Engineer: The target is the enamine deaminase RidA from Micrococcales: MSAGVRRVPEESNGALSSSVTVIGETAYTTVIPLDAEGRLVEGITAQSEAVIDALEVDLAAVGAGLADIAHLTIYLRDLAEHRPAFNEVYARRFGDRVPVRCAVGVAELARPTMLVELTAIAAVPRG

The starting nanobody, numbered sequentially along its chain, is: EVQLLESGGGLVQPGGSLRLSCAASGRLASFHRIAWFRQAPGKERELVSEIVGLSKINYADSVKGRFTISRDNSKNTLYLQMNSLKPEDTAVYYCNAARYIGFDVLSYWGQGTLVTVSS

Co-folded model of the target and the binder:
Amino acid sequence: MSAGVRRVPEESNGALSSSVTVIGETAYTTVIPLDAEGRLVEGITAQSEAVIDALEVDLAAVGAGLADIAHLTIYLRDLAEHRPAFNEVYARRFGDRVPVRCAVGVAELARPTMLVELTAIAAVPRG
Amino acid sequence: EVQLLESGGGLVQPGGSLRLSCAASGRLASFHRIAWFRQAPGKERELVSEIVGLSKINYADSVKGRFTISRDNSKNTLYLQMNSLKPEDTAVYYCNAARYIGFDVLSYWGQGTLVTVSS
């Protein structure tokens, strides 16, 4: 266990990353668009829902929610094509309490059909 | 590690009701999927119902309208309300929780609770 970094889960169990890490009052997480079986969801609208669902779960593990996100980085394949559908889901899910955000078009993500990945930095409520 | 403990199984007549509980040692809201599965004698384990993310609920066709999944995050407990029970619902019922870490899955299972539906 590293001083100054809290991890969820506390041990990797062979995984190459944590679901969430916390330094002080700040949480860090990334999410990819998986379904209930851990497989990639198809299509940008469904993937947008899945990554925001995953964000909510990761943040809930440390007692936070979407409104606690301070900064959101949005990686999209084919930015011009996919940004409108992502933004539609995003606007509905975040409402009026939105983070600073950055949307970037990328050439590749981890899998050929993966269209979106999110990285978030969020405030953690004091325990 | 995370531990899951099912309870509430038993013997019940057709048409009856039972409520299953699954107590978790960790925060239920931190799992990307929590679910009830069942395994009848001589059959493969099958999904009964699940909560995906914080609120998306799915049911197997065979239980829709009769079973209701729910959770109480303050008690870290997952529930399955089973109404209008039929003999074919006889099975061991298992609680399952999964956390996704990138493409990796950490999955936890309870020991199961037996439900018998018989005259």

Analyst: All structures and binding outcomes here are computed by a model rather than measured.

Engineer: The first design is S30G/F103W. Binder S30 in CDR1 rests on target A61, and F103 in CDR3 on target I32, L34, L40, A110 and R111. Is this a gain-of-affinity change?

Analyst: Yes, predicted affinity improves, and this becomes the reference. W103 keeps those partners and adds target M114, while G30 only grazes the target helix. The larger ring plausibly fills a mostly hydrophobic patch better, though either replacement could be responsible.

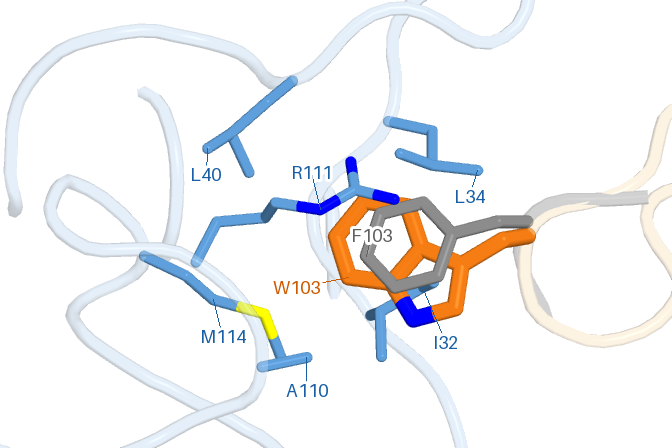
F103W beside target I32, L34, L40, A110, R111 and M114, with the old side chain gray, the new one orange and target residues blue. Here and below, any dashes link polar atoms that lie close in one sampled model; the text follows the consensus of the predictions, so the two can differ.

Engineer: Binder L54 in CDR2 lies against target E56 and V57, near where G30 grazes. Does G30E/L54F do anything to binding?

Analyst: Yes, it greatly weakens predicted binding, and the model finds no reliable pose. Added bulk, or negative charge beside an acidic helix, may be to blame.

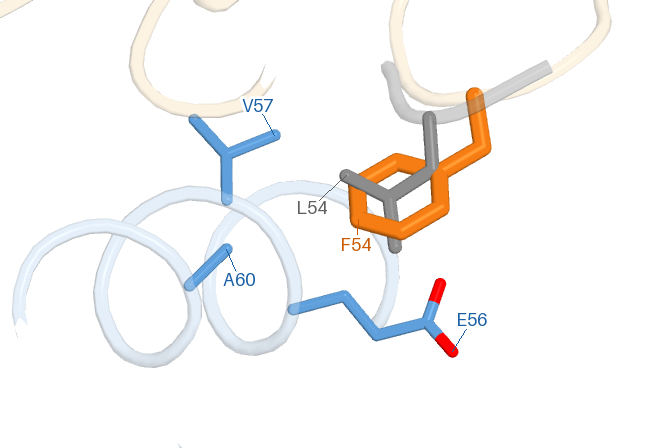
L54F with target E56, V57 and A60.

Engineer: Binder R27 hydrogen-bonds to target A61's backbone, and I101 touches target P9, A15 and S18. G102 skims target S17, I32 and L34, and V105 skims E37 and G38. Is R27E/I101V/G102A/V105G deleterious?

Analyst: Yes, severely so in the prediction. E27 and G105 make no lasting contact, V101 trades target P9 for S17, and binder Y100 loses its backbone hydrogen bond to target S19. Even with A102's contacts unchanged, CDR3 may have shifted.

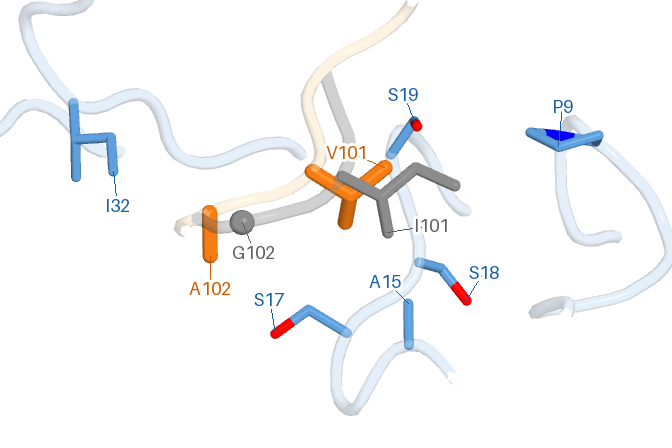
I101V and G102A with target P9, A15, S17, S18, S19 and I32.

Engineer: Besides target S19, binder Y100 touches L34 and hydrogen-bonds to the backbone of D35 and A36. D104 brushes target A15, and L28 has no regular partner. Up, down or flat for L28I/Y100R/I101V/D104N?

Analyst: Predicted binding is flat, so the reference stays. R100 keeps target S19 and L34 but drops the bonds to D35 and A36. N104 hydrogen-bonds to target N13's backbone, V101 touches target S12 and A15, and I28 stays unengaged. Gains and losses may cancel.

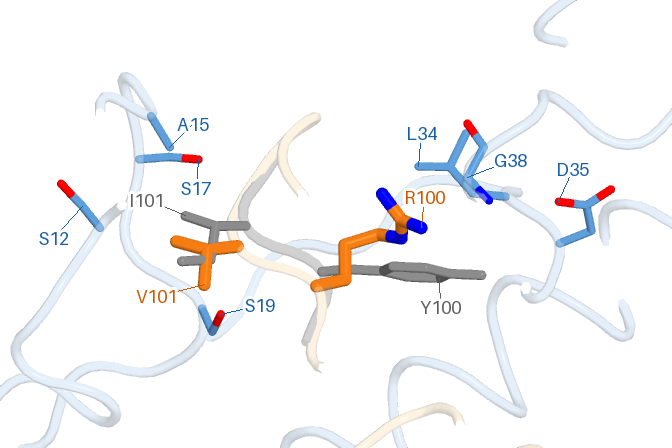
Y100R and I101V with target S12, A15, S17, S19, L34, D35 and G38.

Engineer: Binder R33 lightly touches target A36 and E37, and Y108 makes no consistent contact. In which direction does R33G/Y108L push binding?

Analyst: Steeply downward, the model predicts. Neither new residue engages the target, and binder Y100 loses its bonds to target S19 and D35. The old side chains may support CDR3's shape, and arginine's charge may suit target E37.

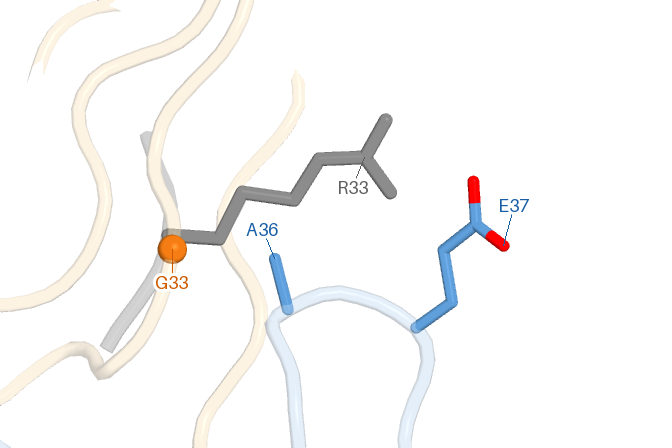
R33G with target A36 and E37.

Engineer: Now L54I/A98I/Y100R/D104N. Binder A98 has no stable contact, L54 meets the target helix, and Y100 and D104 meet its loops as before. Will the target be bound less tightly?

Analyst: No, it is predicted to be bound more tightly, making this the reference. R100 holds target S19, L34 and D35's backbone. N104 bonds to target N13's backbone, as an amide can and a carboxylate is less equipped to do. I54 retains target E56, and I98 brushes A36. Y100R/D104N also appeared in the flat design, so the difference may lie in I54, I98, or keeping I101 or L28.

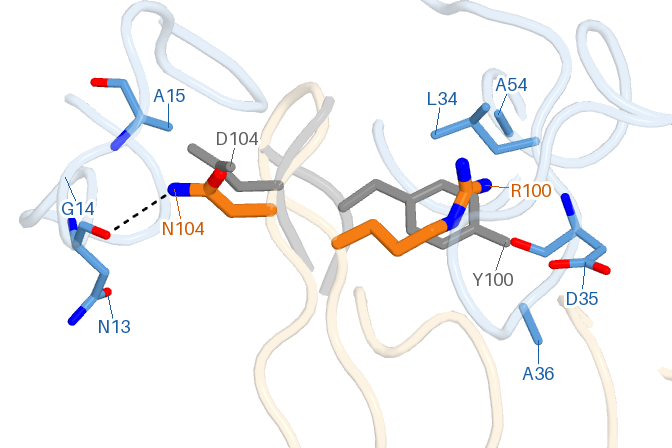
Y100R and D104N with target N13, G14, A15, L34, D35, A36 and A54.

Engineer: Binder I101 now touches target P9, S12, A15 and S18, beside R100 with its bonds to target S19 and D35. Is R100Y/I101V a gain-of-affinity change?

Analyst: No, it reduces predicted affinity. V101 loses target S12. Y100 gives up target D35 but packs along A36, E37 and G38 and bonds to their backbone. That broader contact leaves the decline hard to explain.

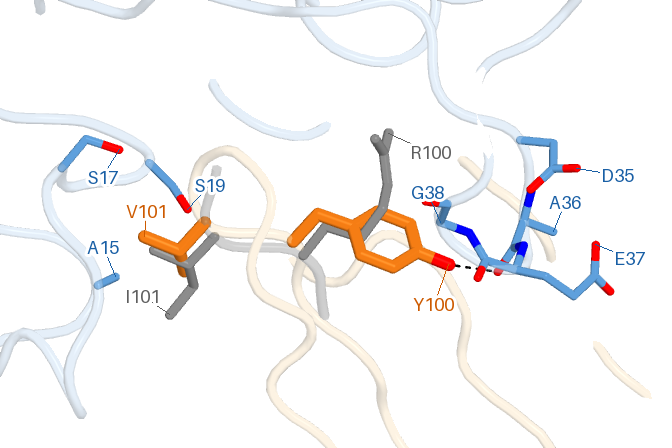
R100Y and I101V with target A15, S17, S19, D35, A36, E37 and G38.

Engineer: Binder G30 just reaches target V57 and A61, and V105 skims target A36, E37 and G38. Does G30Y/V105Y affect binding at all?

Analyst: Yes, predicted binding weakens sharply. Y30 bonds to target A61's backbone, and Y105 covers target L34 and A36 through G38. However, binder H32, R100 and I101 lose target V57, L34 and A15 respectively. Despite new contacts elsewhere, the rings may pry the binder out of position.

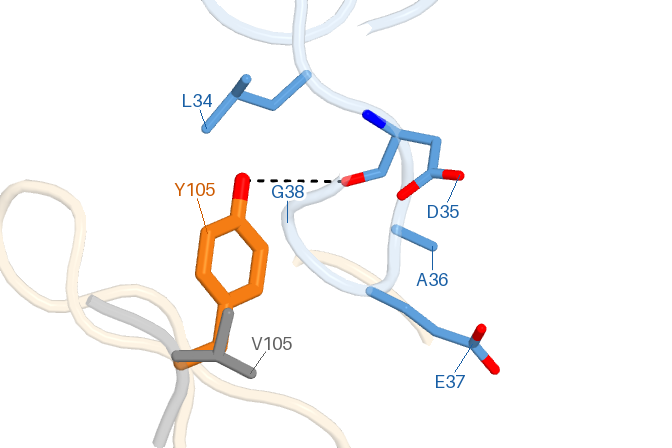
V105Y with target L34, D35, A36, E37 and G38.

Engineer: Binder R99 leans on target P9, and G102 lies close to target S17, I32 and L34. Is R99L/G102D deleterious?

Analyst: Yes, it is predicted to be. Both positions keep their partners, but binder I101 loses target S12. A carboxylate beside hydrophobic residues could be costly, as could losing glycine's flexibility or arginine's charge.

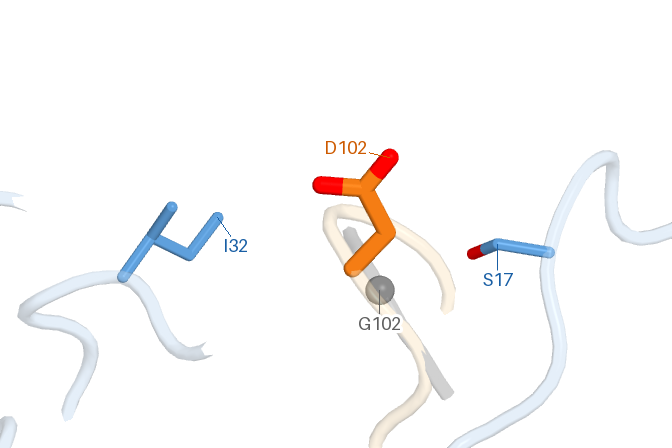
G102D with target S17 and I32.

Engineer: Binder L106 sits against target N13, and R100 spans target S19, L34 and D35. Up, down or flat for R100G/L106P?

Analyst: Far down in the prediction. G100 merely grazes target S19, and P106 loses target N13. Removing a side chain and adding a rigid proline probably both unsettle CDR3.

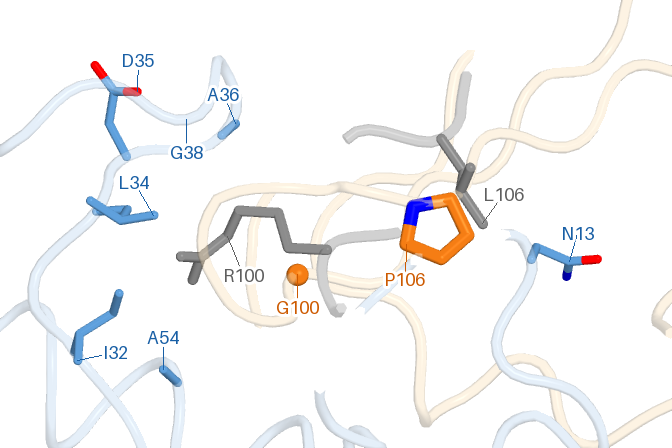
R100G and L106P with target N13, I32, L34, D35, A36, G38 and A54.

Engineer: Binder I98 brushes target A36, while R99, R100 and L106 hold the contacts just described. Which way does I98V/R99K/R100E/L106E push binding?

Analyst: Predicted binding falls a long way, with no dependable pose to read contacts from. New glutamates could be repelled by this acidic surface, which includes target E11, D35 and E37.

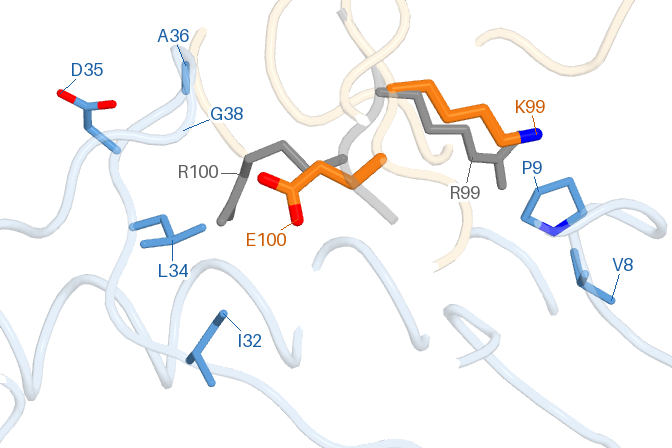
R100E and R99K, laid onto the reference's pose, with target V8, P9, I32, L34, D35, A36 and G38.

Engineer: Binder I54 touches target E56, and G30 skirts target V57 and A61. Will the target be bound less tightly after G30W/I54F?

Analyst: Yes, much less tightly, the model predicts. W30 reaches target V8, P9 and A61, bonding to A61's backbone, and F54 adds target A60. These contacts don't explain the drop. Every enlargement of G30 has fared badly, suggesting limited room, but none came alone.

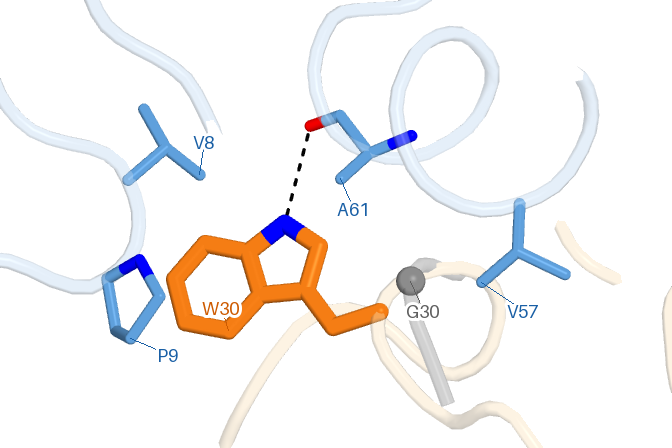
G30W with target V8, P9, V57 and A61.

Engineer: Binder A29 rests on target A60 and H32 on V57, which G53 also grazes. R100 still bonds to target S19 and D35. Is A29L/H32E/G53P/R100L a gain-of-affinity change?

Analyst: No, predicted affinity drops heavily, and the pose is uncertain. E32 would sit near target D58, risking repulsion, and P53 could distort CDR2.

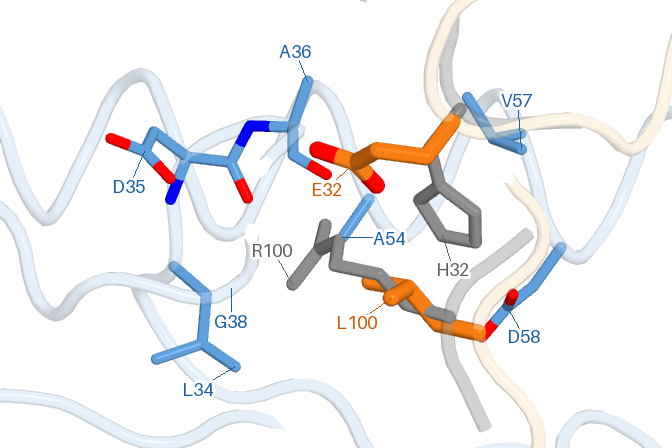
R100L and H32E, laid onto the reference's pose, with target L34, D35, A36, G38, A54, V57 and D58.

Engineer: With binder R100 against target S19, L34 and D35, and I101 against target P9, S12, A15 and S18, does R100L/I101V do anything to binding?

Analyst: Not really, it is predicted to be neutral, and the reference stands. L100 keeps target S19 and L34 while losing D35, and V101 loses S12. Position 100 therefore seems not to need a charge. Alongside V101, leucine fares better there than tyrosine did, perhaps because it is more flexible.

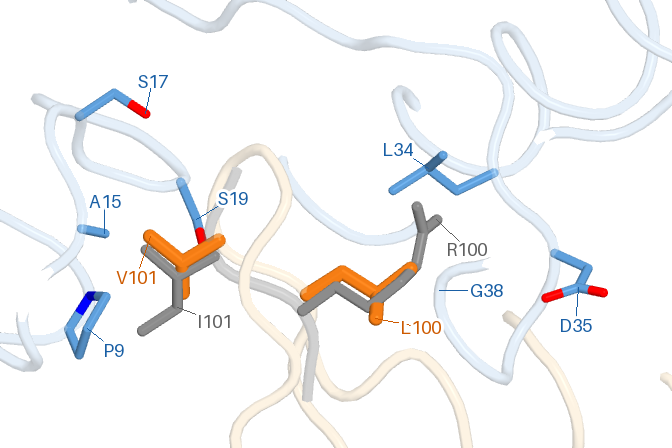
I101V and R100L with target P9, A15, S17, S19, L34, D35 and G38.

Engineer: Binder F31 brushes target V57, and W103 covers target I32, L34, A110, R111 and M114, with R100 and I101 placed as before. Is F31A/R100K/I101L/W103A deleterious?

Analyst: Yes, strongly, according to the prediction. A103 hardly reaches the patch tryptophan filled, which is the likeliest cause, though not isolated. K100 still bonds to target S19 and D35, L101 loses target S18, and A31 still brushes V57.

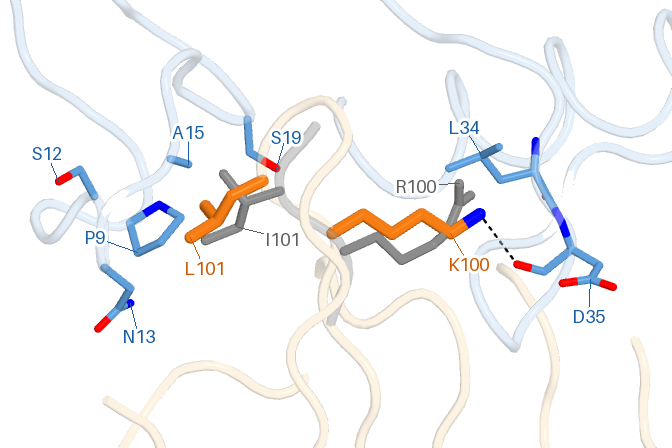
I101L and R100K with target P9, S12, N13, A15, S19, L34 and D35.

Engineer: Which design is best overall, and what does this target want?

Analyst: The best carries S30G/L54I/A98I/Y100R/F103W/D104N. Its predicted binding is far better than the start's, with moderate confidence in the interface: EVQLLESGGGLVQPGGSLRLSCAASGRLAGFHRIAWFRQAPGKERELVSEIVGISKINYADSVKGRFTISRDNSKNTLYLQMNSLKPEDTAVYYCNAIRRIGWNVLSYWGQGTLVTVSS

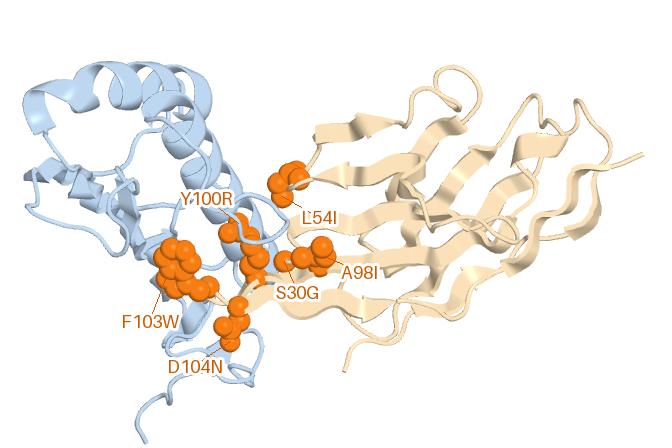
The final complex, with the target pale blue, the binder pale orange and side chains that differ from the start as orange spheres.

Analyst: The predictions favor an interface carried by CDR3, though replacements always came in groups, so individual preferences are inferred. Binder 103 suits a large aromatic against target I32, L34 and M114. Position 100 suits arginine or leucine on target L34, with its backbone bonded to target S19. Isoleucine at 101 fits the target loop from P9 to S18, and asparagine at 104 can bond to target N13.

Around that core, the predictions favor glycine at binder 30 and 102, an aliphatic residue at 54, and keeping R33 near target E37. They disfavor new acidic residues, prolines in the binding loops, stripping side chains from 100 or 103, and aromatics at 30, 54 or 105, even where those add contacts.